# A nanobody against a four helix bundle protein

## The surface under the binder

The nanobody covered a loop between two helices of its target, a four helix bundle protein from the Microgenomates group, and reached across to the neighboring surface formed by both ends of the chain. All structures and binding changes described here were computed by structure prediction, not measured.

Target sequence: MKTYDIHERIYKFTVRVIVLVNKLPKTPSNLVIITQILRSVTSMGANDQEADGTLTKKDFINKFGIVRKENKETNFWLRLIADTNSKEIEKEAIEILAEGKELVAIISSILNKTRKK

Starting nanobody: QVQLVESGGGSVQAGGSLRLSCAASGNVRSIGLFGWFRQGPGKEREGVASIRPARGSTYYTDSVKGRFTISQDNAKNTIYLQMNSLKPEDTAMYFCAGIIERNSYTSLMEDYDYWGRGTQVTVSS

Co-folded model of the target and the binder:
Amino acid sequence: MKTYDIHERIYKFTVRVIVLVNKLPKTPSNLVIITQILRSVTSMGANDQEADGTLTKKDFINKFGIVRKENKETNFWLRLIADTNSKEIEKEAIEILAEGKELVAIISSILNKTRKK
Amino acid sequence: QVQLVESGGGSVQAGGSLRLSCAASGNVRSIGLFGWFRQGPGKEREGVASIRPARGSTYYTDSVKGRFTISQDNAKNTIYLQMNSLKPEDTAMYFCAGIIERNSYTSLMEDYDYWGRGTQVTVSS
């Protein structure tokens, strides 16, 4: 699989999170989490789009650094969802979280390599 | 193999406009990102603008944002750089460049696989 298009993986991750969030029961805790995770994951996707095609190290690191930060926050919210909802929601949230953790590692590697250029 | 040929350079008074063209030929579909770069007198080559043909997304460096527009005509395999409100600081040799799809996570100058020969733009005060 040719998946060096990190931007496509981030987009698909964003979609998976939104789809999961739409399934959550509207409990008081879930309403708070829904607001927070939607903000963080959409910011992750948007900043990734802004990082794409940048022509300076400074601009790339600035935008892609925000992607990493929002990715980590989104992962935290996914863990809260997994720990506080039904087994069906937990299973899906854990699967999405596994991709989210892999993305943090890849984004960190790209940022480290870019800083060394 | 991809060949890139720039045209449209010339001399213009400050405040004027020019439109650069980059004609791409060969295996053009293999190019995932096009960029315009420039090198002024005594300066290092620097990025100006980029465009991703498949999505149409664009990027501009701060020095040209709001004044320059990158665009494409896929039917003609041509990338354009519309340069408005030109300043003497924009005087440079302008280069078109391309990155092979999926060859790089970044689009810094060293990531570009193909380069044109350049076209000169001179802006007098």
């Amino acid at each position: 699989m040719k998946t060096y298009d990190i931007h496509e993986r981030i987009y698909k991750f964003t979609v998976r999170v939104i789809v999961l969030v739409n399934k959550l029961p509207k409990t008081p805790s879930n309403l708070v989490i829904i607001t927070q995770i939607l903000r963080s994951v959409t910011s992750m996707g948007a900043n990734d789009q802004e990082a794409d095609g940048t022509l300076t190290k400074k601009d790339f690191i600035n935008k892609f650094g925000i992607v990493r930060k929002e990715n980590k926050e989104t992962n935290f919210w996914l863990r809260l969802i997994a720990d506080t909802n039904s087994k069906e929601i937990e299973k899906e949230a854990i699967e999405i979280l596994a991709e989210g953790k892999e993305l943090v590692a890849i984004i960190s590697s790209i940022l480290n390599k870019t800083r060394k250029k | 193999q991809v060949q890139l040929v720039e045209s449209g350079g010339g001399s213009v008074q400050a405040g004027g406009s020019l439109r650069l063209s980059c004609a791409a030929s060969g295996n053009v579909r293999s190019i995932g990102l096009f960029g315009w770069f420039r090198q002024g007198p005594g300066k290092e080559r620097e990025g100006v603008a980029s465009i991703r043909p498949a999505r149409g997304s664009t990027y501009y460096t701060d020095s040209v944002k709001g004044r320059f527009t990158i665009s494409q005509d896929n039917a003609k395999n041509t990338i354009y750089l519309q340069m408005n409100s030109l300043k003497p600081e924009d005087t440079a040799m302008y280069f078109c460049a391309g990155i092979i799809e999926r060859n790089s996570y970044t689009s810094l100058m060293e990531d570009y696989d193909y380069w044109g020969r350049g076209t000169q733009v001179t802006v007098s005060s």

Numbering runs sequentially along each chain and follows no antibody scheme. The target loop ran from Asp52 through Gly53, Thr54, Leu55 and Thr56 into a helix carrying Lys57, Asp59 and Phe60. All three of the nanobody's binding loops, the CDRs, met this stretch, and CDR3 extended to target Tyr4, Ile6, Ile110 and Lys117. Every substitution was made in the nanobody, and each step was compared with the parent sequence, meaning the best design up to that point.

## The target loop and its flanks

In step 1, Arg52Lys + Thr106Ile was predicted to be strongly detrimental to binding. Binder Arg52 had lain against target Asp52 in a salt bridge, while binder Thr106 had rested on target Phe60 and hydrogen-bonded to Lys117. The variant could not be placed reliably on the target. Lysine keeps the charge but lacks arginine's flat guanidinium group, and isoleucine has no hydroxyl, so either substitution could have been responsible.

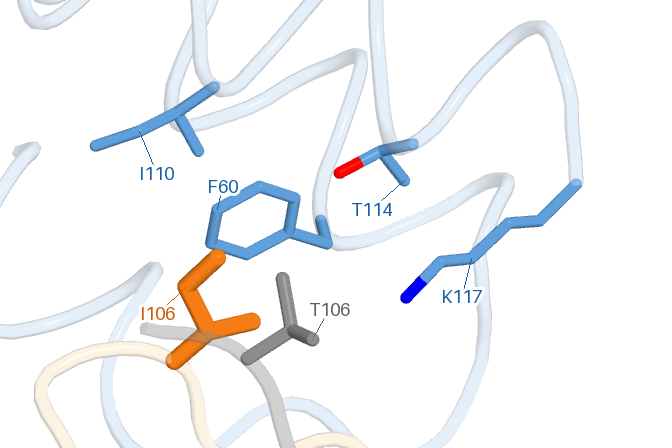
Thr106Ile with target Phe60, Ile110, Thr114 and Lys117, showing the old side chain in gray, the new one in orange and target residues in blue. In every panel, a dashed line is a polar contact in that particular model; the text goes by what most predictions agree on, which may be fewer bonds.

In step 2, the Leu33Phe variant's predicted affinity stayed about level with that of the parent sequence. Leu33, in CDR1, had touched target Gly53. The larger ring reached target Asp52 as well, and binder Leu108 picked up target Leu55. There seemed to be room for an aromatic group, but the added contact brought no clear benefit, and the substitution was not kept.

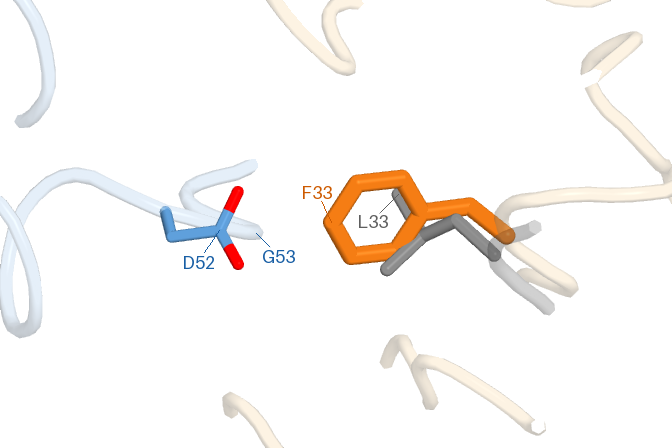
Leu33Phe beside target Asp52 and Gly53.

With Ser107Ile in step 3, the complex was expected to form far less readily. Binder Ser107 had sat against target Gly53 and hydrogen-bonded to the backbone of Thr54, whereas the variant had no dependable binding orientation. Exposed backbone needs polar partners when it is covered, and a bulkier, purely hydrocarbon side chain probably left that need unmet.

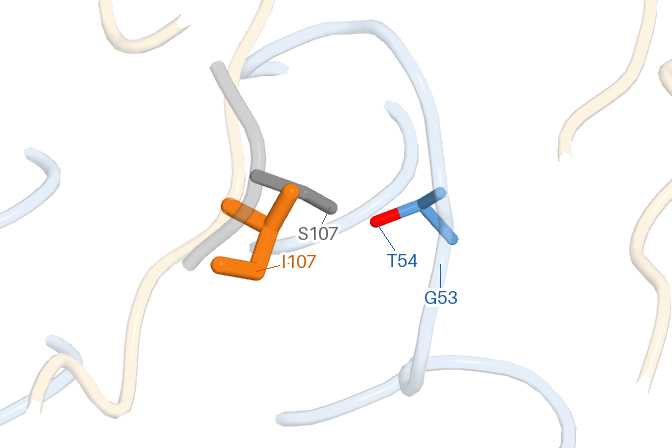
Ser107Ile next to target Gly53 and Thr54.

## CDR3 and the edges of the interface

With Tyr105Pro in step 4, the parent sequence was outperformed in predicted binding. The tyrosine had spread over target Tyr4, Ile6 and Ile110. Proline retained only Ile110 of these, but its backbone made a hydrogen bond to target His7. Because proline restricts the main chain, it may have held CDR3 in a shape worth more than the lost aromatic packing. This variant became the parent sequence.

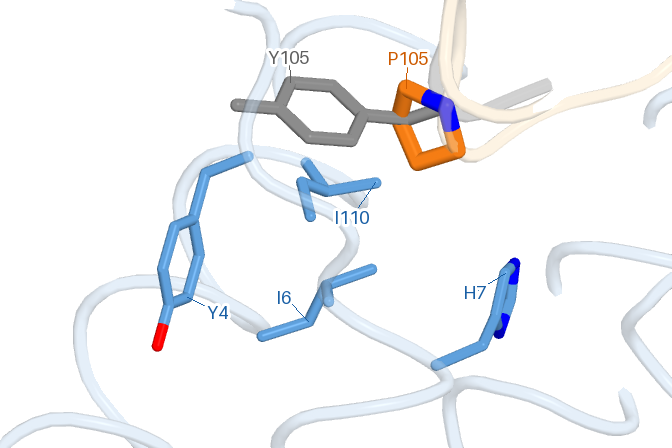
Tyr105Pro among target Tyr4, Ile6, His7 and Ile110.

In step 5, modelled binding with Asp113Asn held about steady. Neither the acid nor the amide made lasting contact with the target, which may be why removing the charge mattered so little. A hydrogen bond between binder Arg55 and target Gln49 disappeared without evident cost. The parent sequence kept Asp113.

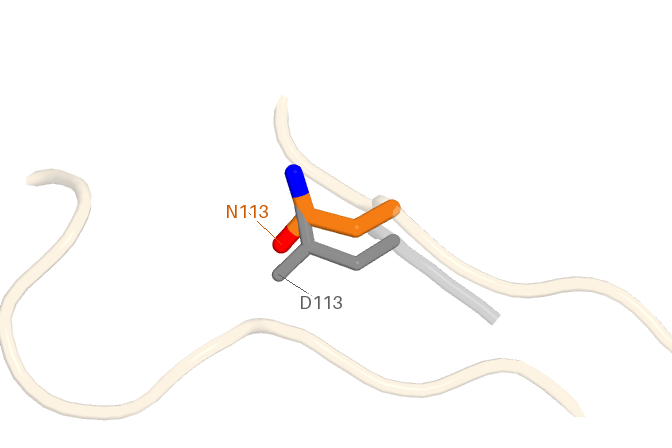
Asp113Asn, with no target residue near enough to be drawn.

In step 6, predicted affinity for the Ser57Thr + Ser107Thr variant went up. Binder position 57, in CDR2, had no persistent target contact before or after. Binder Thr107 did what the serine had done in the parent sequence, lying against target Gly53 and hydrogen-bonding to the backbone of Gly53 and Thr54, while binder Leu108 gained contact with target Leu55. Threonine keeps the hydroxyl and adds a branch that could steady the local conformation, but neither substitution was tested alone, so the credit could not be assigned. Both were carried forward.

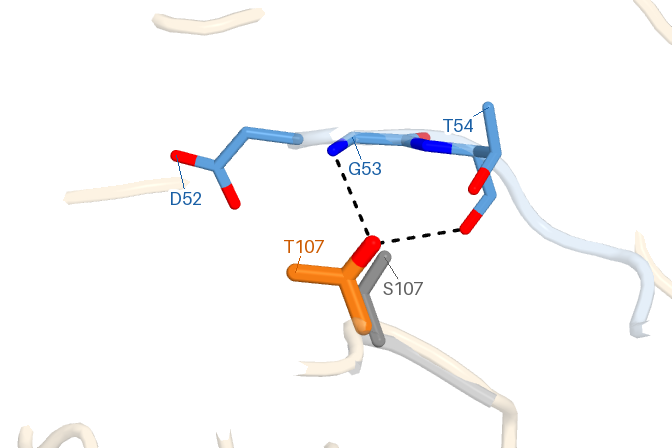
Ser107Thr alongside target Asp52, Gly53 and Thr54.

Ser104Met, in step 7, was computed to be highly detrimental to binding. The serine had only grazed target Lys117, and the methionine only grazed target His7. The larger changes lay elsewhere: binder Arg102 lost the salt bridge it had been making with target Asp52, and binder Leu108 came away from target Leu55 and Lys57. The longer side chain may have disturbed CDR3 on both sides of it.

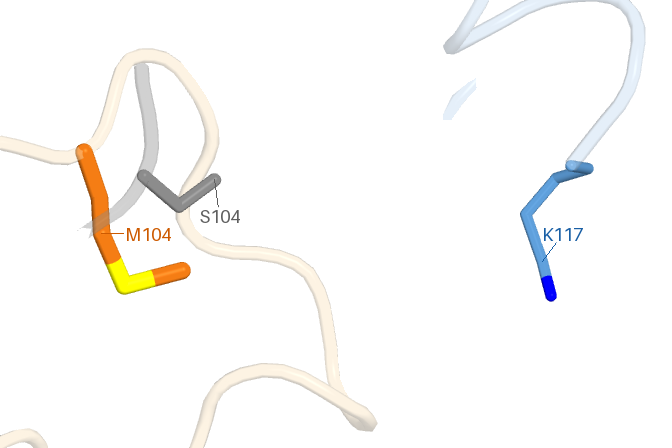
Ser104Met shown with target Lys117.

In step 8, the Thr107Tyr variant's predicted affinity sank far below that of the parent sequence. Where threonine had fitted closely against the backbone of target Gly53 and Thr54, tyrosine gave no trustworthy model of the complex. It also has a hydroxyl, but at the far end of a ring that was probably too long for this site.

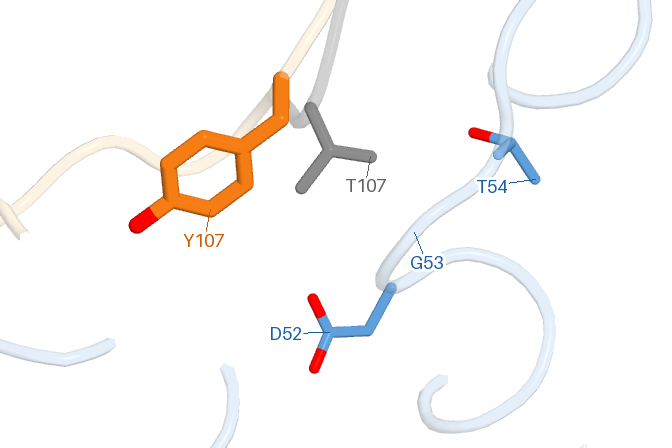
Thr107Tyr with target Asp52, Gly53 and Thr54.

## CDR2 and the partners of target Asp52

After Arg52Gly in step 9, the complex was predicted to form much less readily. Binder Arg52 had engaged target Asp52 through packing, a salt bridge and a hydrogen bond to its backbone. Glycine offers no side chain for any of this, and the variant's placement became uncertain. This pointed to an important role for the arginine, although glycine may also have loosened CDR2.

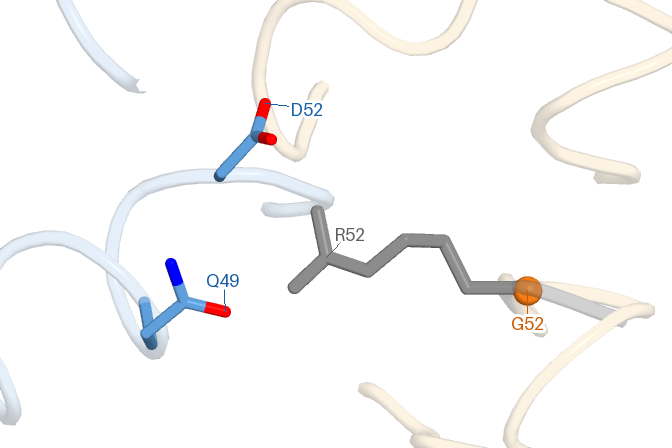
Arg52Gly, with the variant laid onto the earlier design's pose, near target Gln49 and Asp52.

Against Tyr59Phe + Thr107Tyr in step 10, the parent sequence remained by far the better predicted binder. Binder Tyr59 had lain along target Gly53, Thr54, Leu55 and Asp59, hydrogen-bonding to the last, and binder Thr107 had held the loop's backbone. No convincing complex emerged for the variant. Since Thr107Tyr had done similar damage alone, the step could not reveal what the Tyr59 hydroxyl was worth.

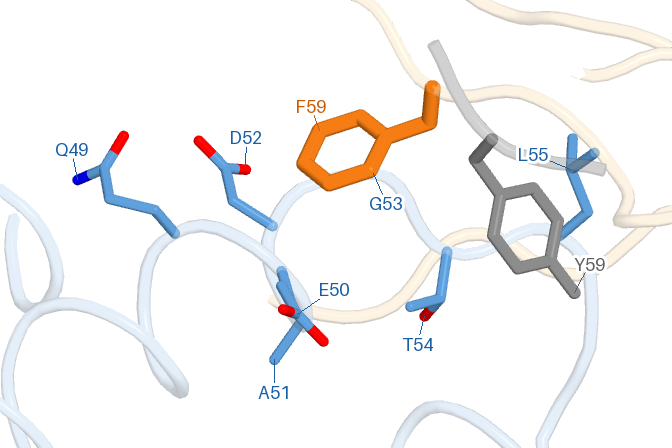
Tyr59Phe beside the target stretch from Gln49 to Leu55.

In step 11, computed binding with Arg102Tyr worsened sharply. Arg102 had reached from CDR3 to form a salt bridge with target Asp52, whereas the tyrosine merely brushed target Thr3. A neutral ring cannot replace that charge pairing, and it appeared that the target aspartate was best served by binder Arg102 and Arg52 together.

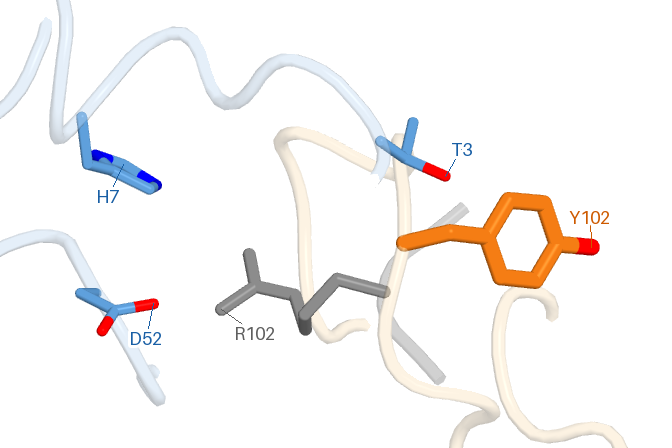
Arg102Tyr with target Thr3, His7 and Asp52.

In step 12, predicted affinity for the Ser50Asn variant went down. Binder Ser50 had hydrogen-bonded to the backbone of target Gly53 and touched Leu55, and asparagine preserved only the hydrogen bond. Nearby, binder Leu33, Phe37 and Tyr59 lost their packing against target Gly53, Leu55 and Asp59, respectively. The larger amide probably pushed the surfaces apart, and the serine stayed.

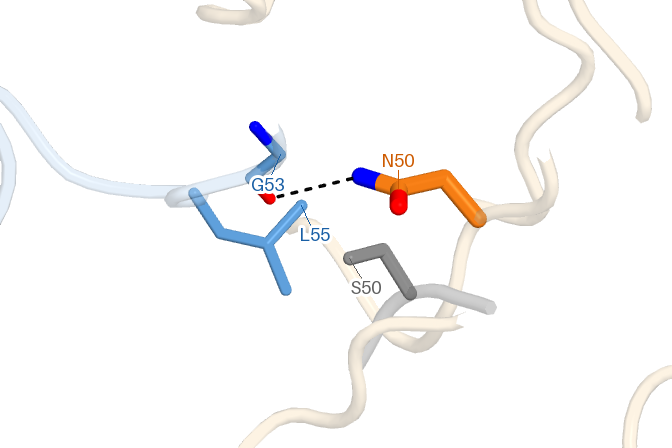
Ser50Asn next to target Gly53 and Leu55.

## The middle of CDR3

In step 13, Leu108Gly was predicted to be severely detrimental to binding. Binder Leu108 had covered target Leu55, Thr56 and Lys57, and without it the nanobody found no well-defined position. The likely cost was hydrophobic packing against the target leucine and the nonpolar parts of its neighbors, perhaps compounded by a more flexible CDR3.

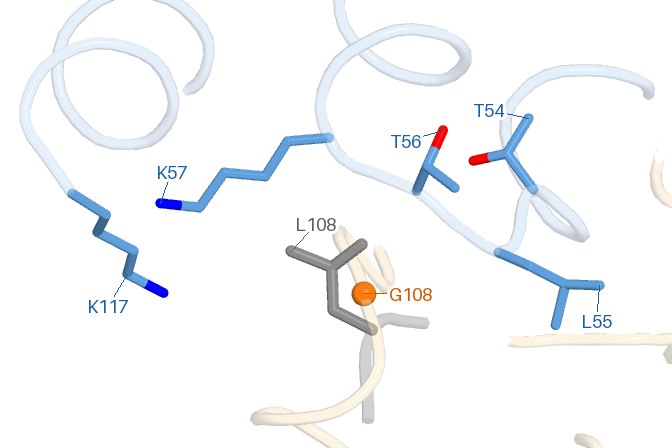
Leu108Gly with target Thr54, Leu55, Thr56, Lys57 and Lys117.

In step 14, the Ser104Asp variant's modelled affinity fell far below that of the parent sequence. Like serine, aspartate made only glancing contact with target Lys117. Binder Asp111 gained a salt bridge to that lysine, and binder Pro105 gained contact with target Ile6 but lost its hydrogen bond to His7. Binder Arg102 also gave up its salt bridge to target Asp52, and binder Ser50 left target Leu55. The new contacts apparently did not make up for the old.

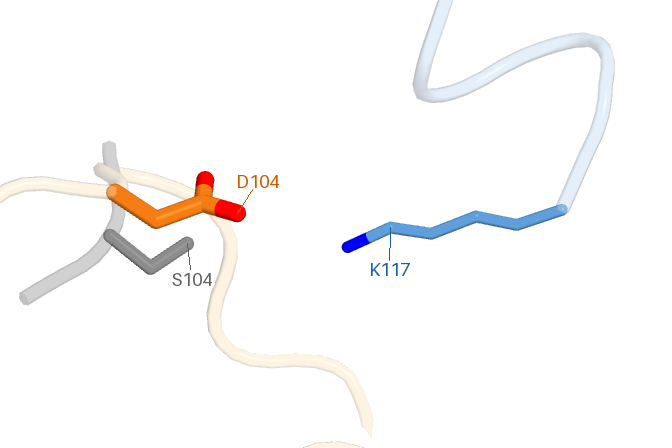
Ser104Asp near target Lys117.

With Ser104Thr in step 15, the complex was expected to form far less readily. A marginal contact with target Lys117 gave way to an equally marginal one with target His7, so the contacts did not explain the result. All three replacements for Ser104 were larger than serine, which suggested that the shape of CDR3 depended on a small residue there.

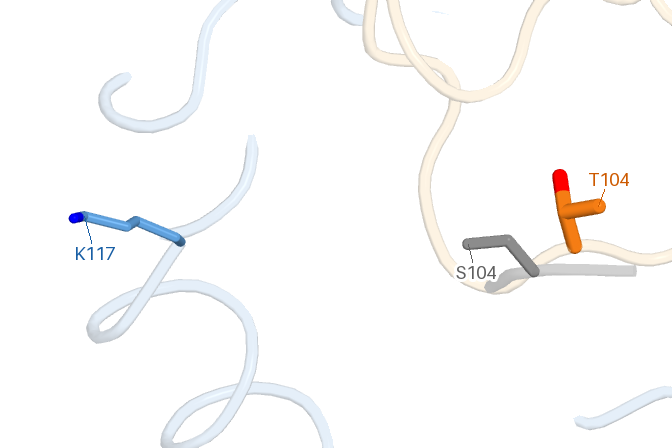
Ser104Thr shown with target Lys117.

Compared with Thr107Gly in step 16, the parent sequence was predicted to be much the better binder. Glycine lost the hydrogen bonds to the backbone of target Gly53 and Thr54 and only skimmed Thr54 and Leu55. Binder Arg102 parted from target Asp52, and binder Leu108 from target Leu55, while a salt bridge from binder Asp111 to target Lys117 again failed to compensate. Avoiding bulk therefore seemed insufficient at position 107, where the hydroxyl was probably needed too.

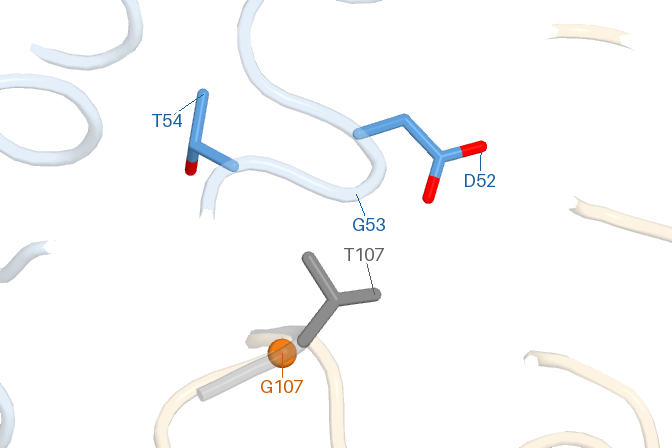
Thr107Gly beside target Asp52, Gly53 and Thr54.

## Around target Gly53

In step 17, predicted binding with Leu33Phe improved. As in step 2, the ring covered target Asp52 and Gly53 where leucine had reached only Gly53, and this time binder Arg102 gained a hydrogen bond to target His7. A glycine leaves the backbone open for a flat ring to lie against. The same substitution had been neutral before Tyr105Pro, Ser57Thr and Ser107Thr were present, so its value apparently depended on that background. It was adopted into the parent sequence.

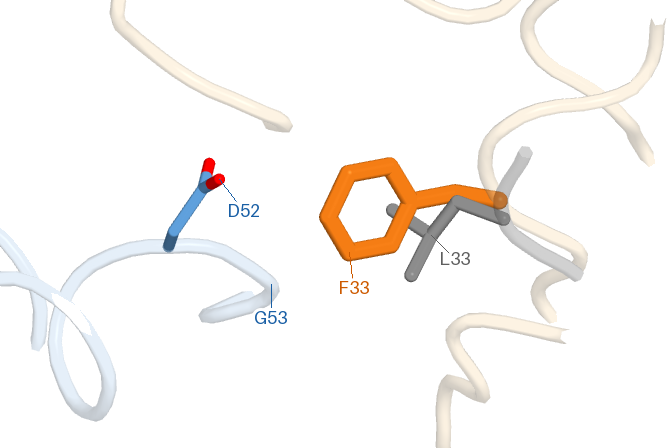
Leu33Phe with target Asp52 and Gly53.

In step 18, predicted affinity for the Thr107Asn variant dropped steeply. Asparagine hydrogen-bonded to the backbone of target Asp52 instead of Gly53 and Thr54. Binder Arg102 lost its bond to target His7, and binder Leu108 its contact with target Leu55. Binder Asp62 also moved away from the like charge of target Asp59, but any relief was evidently too small. Polarity alone did not seem to suffice, probably because the amide reached a different part of the backbone.

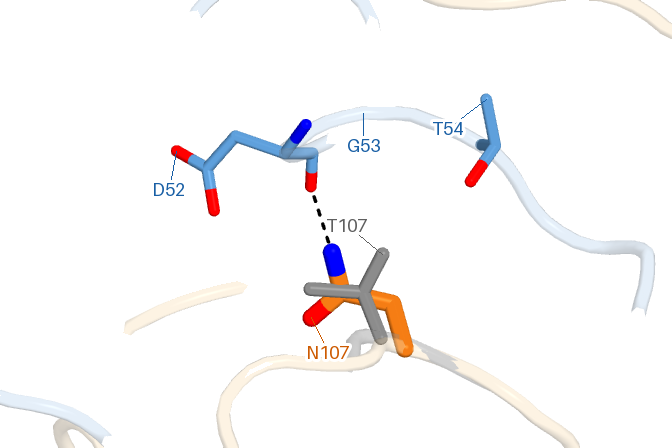
Thr107Asn alongside target Asp52, Gly53 and Thr54.

## The whole interface

The best design came from step 17 and carried Leu33Phe + Ser57Thr + Tyr105Pro + Ser107Thr. It was predicted to bind far better than the starting nanobody, with a confidently modelled interface.

Final nanobody: QVQLVESGGGSVQAGGSLRLSCAASGNVRSIGFFGWFRQGPGKEREGVASIRPARGTTYYTDSVKGRFTISQDNAKNTIYLQMNSLKPEDTAMYFCAGIIERNSPTTLMEDYDYWGRGTQVTVSS

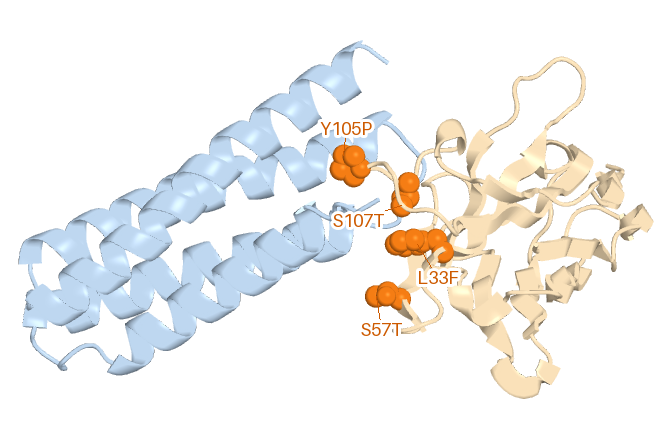
The whole final complex, with the target in pale blue, the binder in pale orange and the side chains that differ from the start as orange spheres.

The predictions favored a binder that met the target loop's backbone with short hydroxyl side chains: serine at binder position 50, and threonine or serine at 107. They favored arginines at binder positions 52 and 102 to pair with target Asp52, and leucine at 108 to cover target Leu55 through Lys57. Proline at binder position 105 suited the surface at target His7 and Ile110, and phenylalanine at 33 helped once the other substitutions were in place. Binder Phe37, Tyr59 and Tyr112 surrounded target Leu55, and binder Thr106 linked target Phe60 and Lys117, although none of these was tested alone.

The predictions argued against removing either arginine or the Leu108 side chain, enlarging Ser50, or giving position 107 a bulky group, an amide or no side chain. They also disfavored every replacement tried for Ser104, though it scarcely met the target. Extra contacts at the rim, such as a salt bridge to target Lys117, were no substitute for a close fit along the target loop from Asp52 to Leu55.